The target is a HEPN domain-containing protein.

Target sequence: MNWKDCEAEKLIKQASRARERVPVSLSIAERFLHSAQKNLEIEEYEMVQLAAYNSAFHSARALLFSKGYTERSHSCLGIALNHLYKEEFDLLKLINIFDKMRVSSHNVQYGGTFVTFEEASFSISFAEEMHHTASEILQSY

Starting binder sequence: GLREIERGLKPLFNKELDALAAVMDRRDRSGGEDREEAEEEVRELMAIATAINQRRQAWRRWIAAQ

Backbone model:
């Protein structure tokens, strides 16, 4: 599946008011990151990973919204960002890992997969870097 | 300066992310003992990347406080 397929199937759509959602999306990402950090303190590693993934997702959504698009598919979100942010090499490395974390998050939610301390800790670090990178890119506008 | 130190850690973090992505791909196409070995390597690389990023976050907080 590529960028053109995502648009053709309406899994990525232009939306005239998408840019208005940028600040709230970044704020939601911060809230999930805080929740992930709190769950790490009480060793709820599965909740850490789920919250951290959701933080990264909302940071990624903000980048899409800034370009005037909305998503209906998490896999198409990554495809769209690779297309729309071709020159943001640091971001694209994060998007590659983000796609893999999407699968892991699904397995935790529905497959009963356990999460280790290392995986939980990394998910927080990843969400922090995603939020920082998204914020820096969006400030240049 | 201090921002240069934080940014100097970025290539190290990126190197670990590249290695992590490659091992995750190997994990996903492997089964049995080969998969278990890849899963252990994923955890090791995650720990290294986390340590680097924690240092970067500490510098970012210190820079922001100046």
């Amino acid at each position: 599946m590529n960028w053109k397929d995502c648009e053709a199937e309406k899994l990525i759509k232009q939306a005239s008011r998408a840019r208005e959602r940028v600040p709230v999306s970044l704020s939601i990402a911060e809230r999930f990151l805080h929740s992930a950090q709190k769950n790490l303190e009480i060793e709820e590693y599965e909740m850490v990973q789920l919250a951290a993934y959701n933080s990264a997702f909302h940071s990624a959504r903000a980048l899409l919204f800034s370009k005037g698009y909305t998503e209906r598919s998490h896999s198409c979100l990554g495809i769209a960002l690779n297309h729309l942010y071709k020159e943001e090499f640091d971001l694209l490395k994060l998007i590659n890992i983000f796609d893999k974390m999407r699968v892991s998050s699904h397995n935790v939610q529905y497959g009963g997969t356990f999460v280790t301390f290392e995986e939980a800790s990394f998910s927080i670090s990843f969400a922090e870097e995603m939020h920082h990178t998204a914020s820096e890119i969006l400030q240049s506008y | 300066g201090l921002r240069e130190i934080e940014r100097g850690l970025k290539p190290l973090f990126n190197k670990e992310l590249d290695a992590l992505a490659a091992v995750m791909d190997r994990r996903d196409r492997s089964g049995g003992e080969d998969r278990e070995e890849a899963e252990e390597e994923v955890r090791e690389l995650m720990a290294i990347a986390t340590a680097i990023n924690q240092r970067r976050q500490a510098w970012r907080r210190w820079i922001a406080a100046q």

All structures and binding changes described here are computational predictions, not measurements.

## Round 1: L20K

With L20K, the binder is predicted to be far looser than the starting sequence. L20, on binder helix 1, rests against target I97 and F122, whereas the lysine variant cannot be placed reliably. Burying a charge against these hydrophobic side chains is the likely cost.

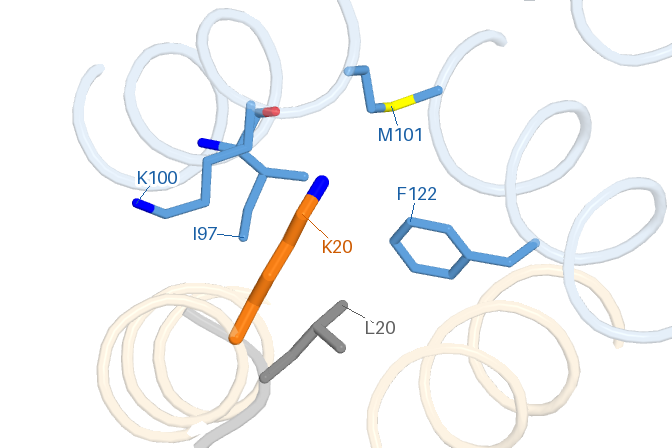
L20K overlaid on the earlier pose, with the old side chain gray, the new one orange and target I97, K100, M101 and F122 blue. The close-ups each come from a single predicted structure, whose polar contacts are dashed; the text goes by what most predictions agree on, which may be fewer bonds.

## Round 2: A21G

Under A21G, predicted affinity hardly moves, and the parent sequence stays. Alanine and glycine at this helix 1 position both only graze target N96, I97 and K100, so the methyl group seems to contribute little.

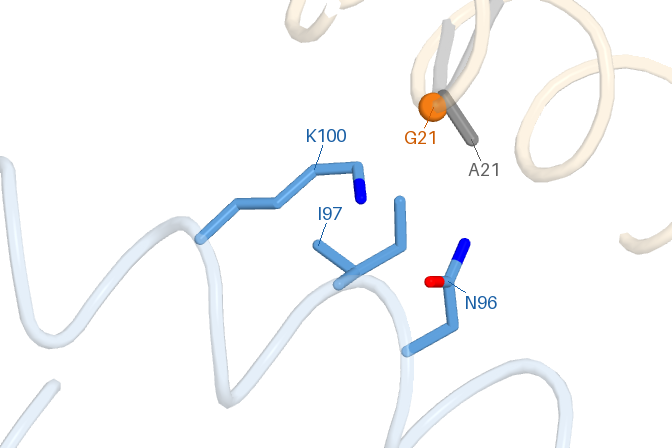
A21G beside target N96, I97 and K100.

## Round 3: R56N and R60L

With R56N and R60L together, binding is expected to fall sharply. Both helix 2 arginines form salt bridges with target E129, and R60 also lies against target H132. The variant has no dependable pose. Removing both positive charges near the glutamate may be responsible, but the two effects cannot be separated.

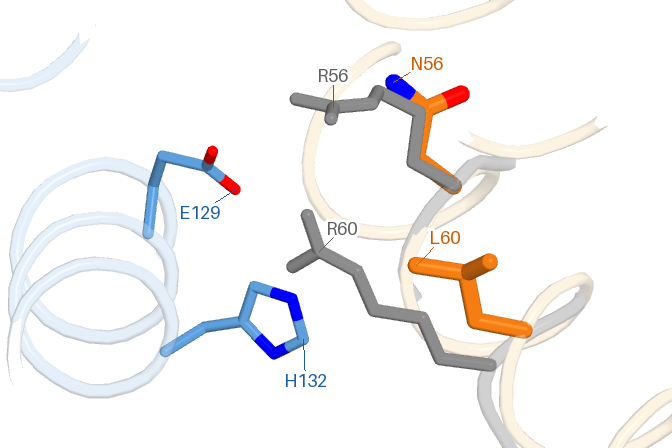
R56N and R60L overlaid on the earlier pose, near target E129 and H132.

## Round 4: K10R and L17P

Predicted target engagement is greatly reduced by K10R with L17P. In the parent sequence, K10 pairs with target D90 and L17 sits against target I97 and F122. The variant docks differently: R10 has no lasting partner, and P17 just brushes target N107. Proline probably disrupts helix 1, though this round does not isolate it.

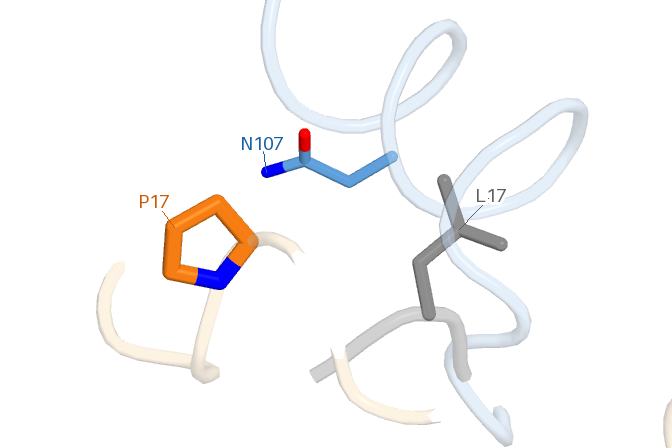
L17P near target N107, with the old binder overlaid on the new pose.

## Round 5: R56M

R56M is a predicted gain for binding, and the variant becomes the parent sequence. Methionine gives up the salt bridge to target E129 and scarcely reaches that residue. Binder K10 switches its salt bridge from target D90 to E129, while binder N53 trades a hydrogen bond to the target S125 backbone for one to E129. Removing the arginine may free the glutamate for better-placed partners.

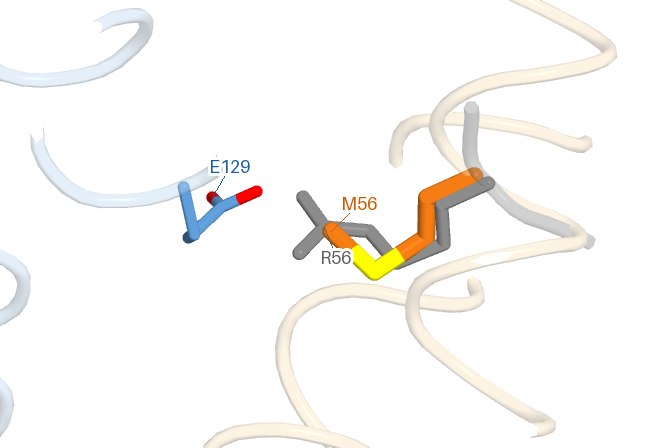
R56M beside target E129.

## Round 6: K10R

K10R alone is predicted to bind on par with the parent sequence and is not kept. Arginine retains lysine's contacts with target D90 and E129, adding salt bridges to D90 and E136 and a hydrogen bond to T133. These may only repay the cost of shedding water. The result also points toward proline as the problem in round 4, although the parent sequence differs.

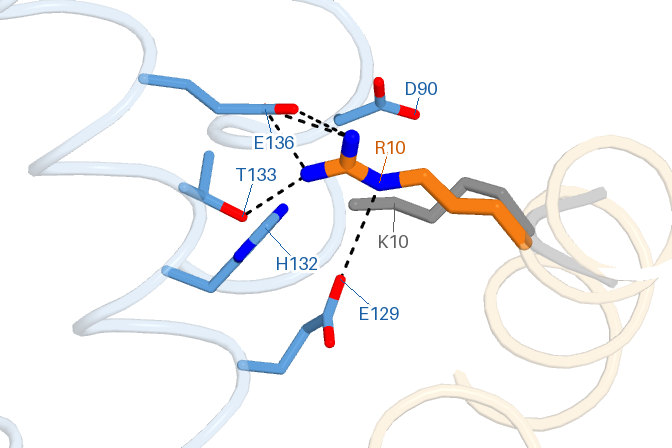
K10R among target D90, E129, H132, T133 and E136.

## Round 7: D18Y

The D18Y binder is modelled as looser than the parent sequence. On helix 1, D18 forms a salt bridge with target K93, while the uncharged tyrosine finds no stable contact. Binder R60 also loses its hydrogen bond to target H132. Charge pairing appears more useful here than aromatic bulk.

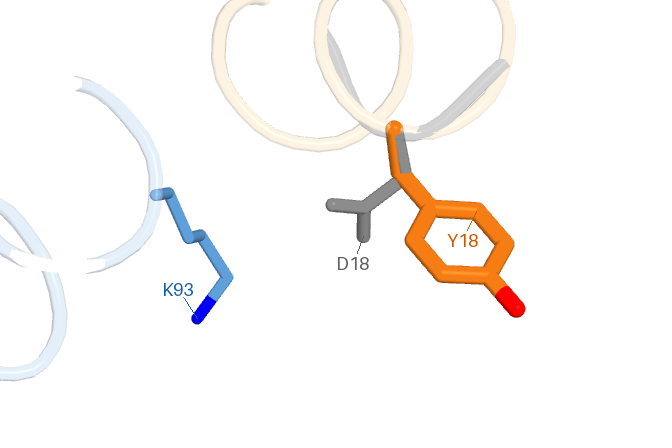
D18Y beside target K93.

## Round 8: F13L and R43Y

Under F13L and R43Y, computed affinity drops steeply. On helix 1, leucine touches target E129 as phenylalanine does. On helix 2, tyrosine keeps arginine's contact with target T116 but exchanges E118 for E119. Losing a positive charge beside these glutamates could matter, as could shrinking position 13, but the modest contact changes do not explain so large a drop.

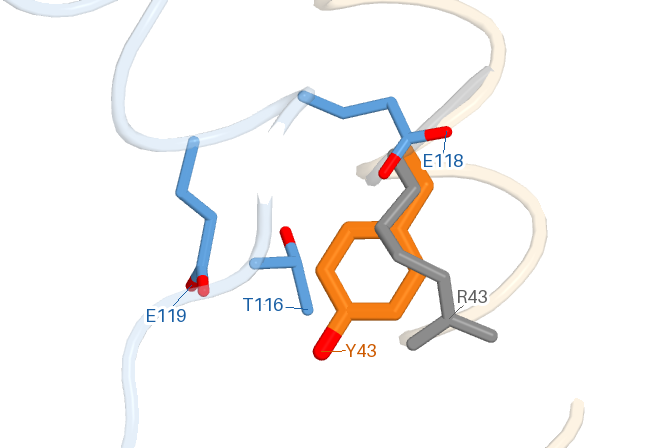
R43Y near target T116, E118 and E119.

## Round 9: N53H

With N53H, binding is expected to increase, and the substitution joins R56M in the parent sequence. Histidine preserves asparagine's contact with target S125 and hydrogen bond to E129, and also packs against E128 and E129. The ring seems to cover more surface from helix 2 while remaining polar. Elsewhere, binder K10 regains its salt bridge to target D90, and binder Q57 leaves target E128.

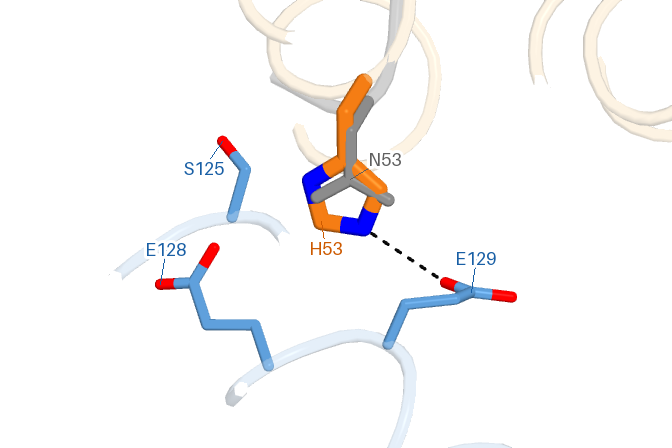
N53H beside target S125, E128 and E129.

## Round 10: L17F and H53F

Modelled engagement is much reduced by L17F with H53F. Binder F17 keeps target I97 and reaches K93, L94 and F126, but loses F122. Binder F53 meets target F122 and F126 but cannot hydrogen-bond to E129, and binder N14 loses its bond to target D90. Crowding or lost polar contacts may outweigh the added packing, with neither substitution tested alone.

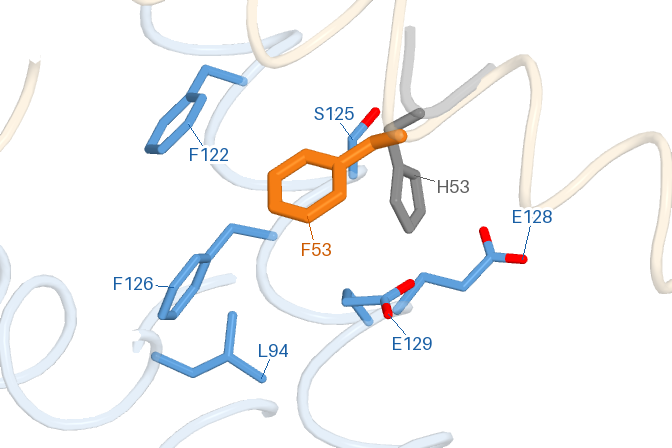
H53F among target L94, F122, S125, F126, E128 and E129.

## Round 11: A21Q

A21Q is predicted to be binding-neutral and is not carried forward. Glutamine settles against target N96 and I97, which alanine only skims, and binder D28 gains a salt bridge to target K100. Taken with the glycine result, this suggests a tolerant position at the rim of the interface.

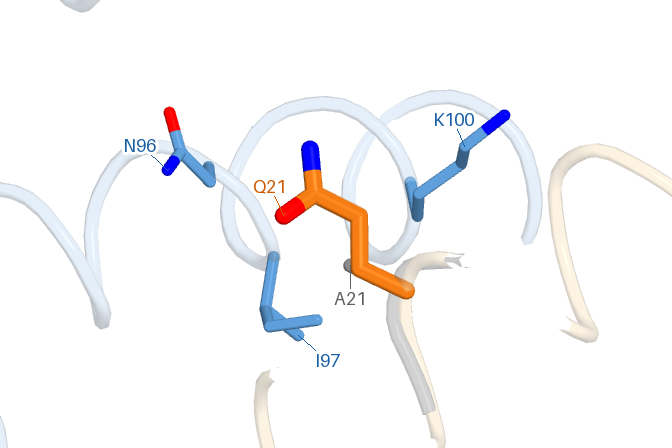
A21Q beside target N96, I97 and K100.

## Round 12: T50N and H53Q

T50N with H53Q gives what is predicted to be a far poorer binder. In the parent sequence, T50 touches target S121 and hydrogen-bonds to the F122 backbone, while H53 bonds to target E129. No reliable pose emerges for the variant. Both replacements are polar, so shape and reach probably matter at one or both positions.

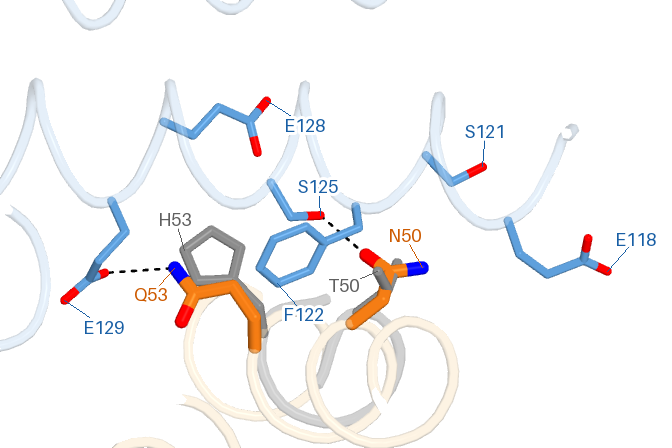
T50N and H53Q near target S121, F122, S125 and E129.

## Round 13: A49Y

A49Y leaves the binder looser in the prediction. On helix 2, tyrosine keeps alanine's contact with target F122 and adds S125. On helix 1, however, L17 shifts from target F122 toward K93 and L94, and F13 loses target E129. The large ring appears to displace its neighbours.

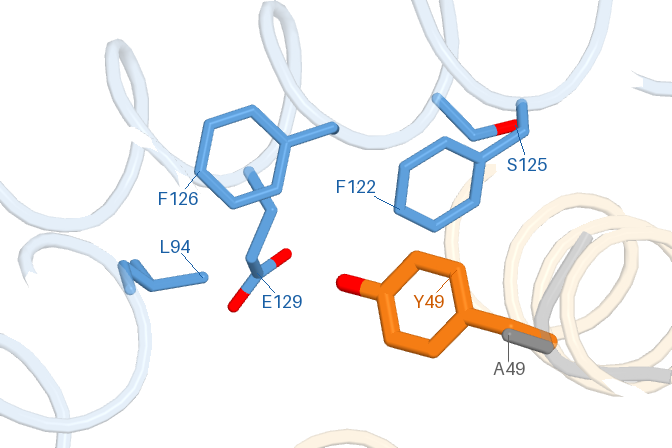
A49Y among target L94, F122, S125, F126 and E129.

## Round 14: F13Y and T50K

Under F13Y and T50K, predicted affinity stays about level, and neither is kept. Binder Y13 lies against target E129 just as F13 does. Binder K50 replaces threonine's hydrogen bond to the target F122 backbone with one to S121, and also reaches S125. That backbone bond thus seems replaceable, although the two substitutions could offset each other.

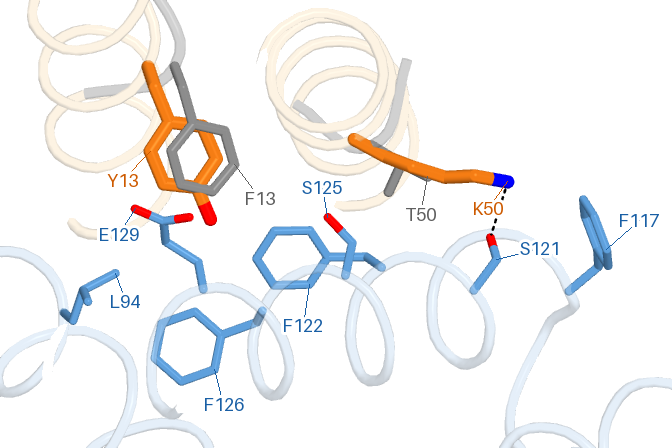
F13Y and T50K near target S121, F122, S125 and E129.

## Round 15: E39Q and W59V

With E39Q and W59V, binding is expected to increase, and both helix 2 substitutions enter the parent sequence. Binder E39 has no persistent partner, whereas Q39 hydrogen-bonds to target E119. Position 59 makes no lasting target contact as either residue. Salt bridges form from binder R43 to target E119 and from binder D28 to target K100, while binder L20 loses target I97. Relief of repulsion near E119 is a plausible explanation, but a contribution from W59V cannot be excluded.

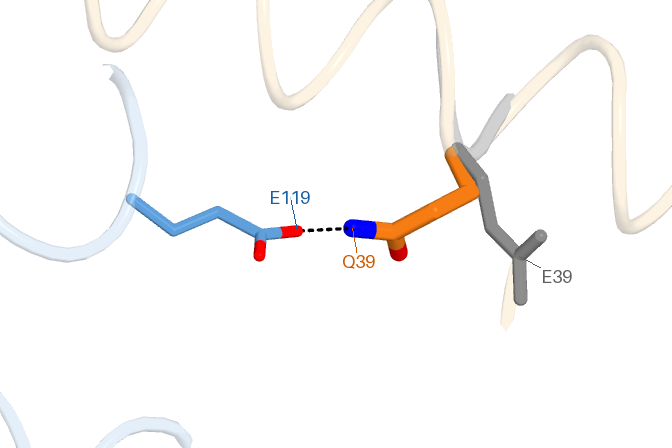
E39Q beside target E119.

## Round 16: L20H

Predicted engagement falls far below that of the parent sequence with L20H. Histidine still meets target F122, but binder L17 loses target K93, and the salt bridge from binder D28 to target K100 disappears. As with lysine, a more polar side chain seems poorly suited to this hydrophobic patch.

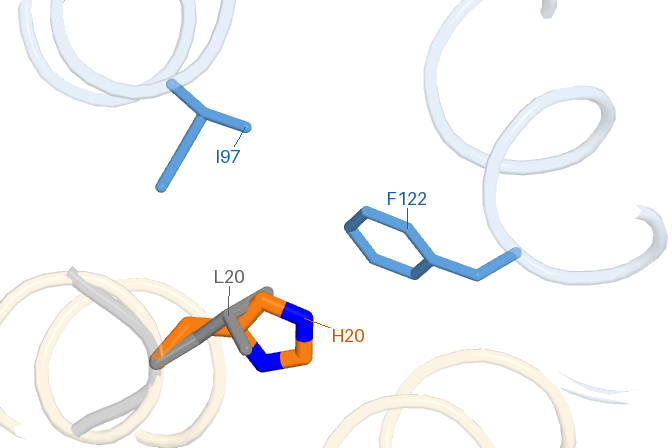
L20H beside target I97 and F122.

## The resulting design

The best design carries E39Q, N53H, R56M and W59V, and is predicted to bind far better than the start, with a confidently modelled interface.

Final sequence: GLREIERGLKPLFNKELDALAAVMDRRDRSGGEDREEAQEEVRELMAIATAIHQRMQAVRRWIAAQ

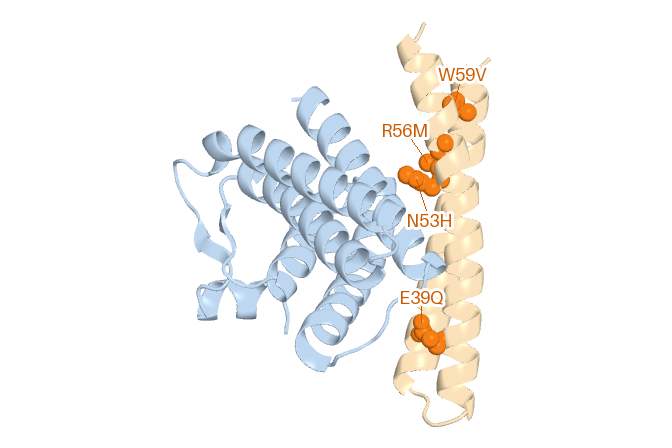
The final complex, with the target pale blue, the binder pale orange and side chains that differ from the start as orange spheres.

## What this target wants

The predictions favor a hydrophobic centre in which binder L17, L20, M46 and A49 surround target F122. Leucine is preferred to lysine or histidine at 20, and a small side chain to tyrosine at 49.

Around that centre, they favor complementary charges and hydrogen bonds. Binder D18 pairs with target K93, and binder D25 and D28 with target K100. Binder K10 and N14 engage target D90, while binder Q39 and R43 meet target E119. Target E129 is best served by binder K10, H53 and R60, with an aromatic ring alongside at 13 and methionine rather than arginine at 56. Binder position 21 tolerates both glycine and glutamine.

The predictions argue against polar residues at binder position 20, bulk at 49 and trading the acid at 18 for tyrosine. On evidence from paired substitutions only, they also discourage proline or phenylalanine at 17 and replacing R43, H53 or R60. Extra contacts alone do not reliably improve predicted binding.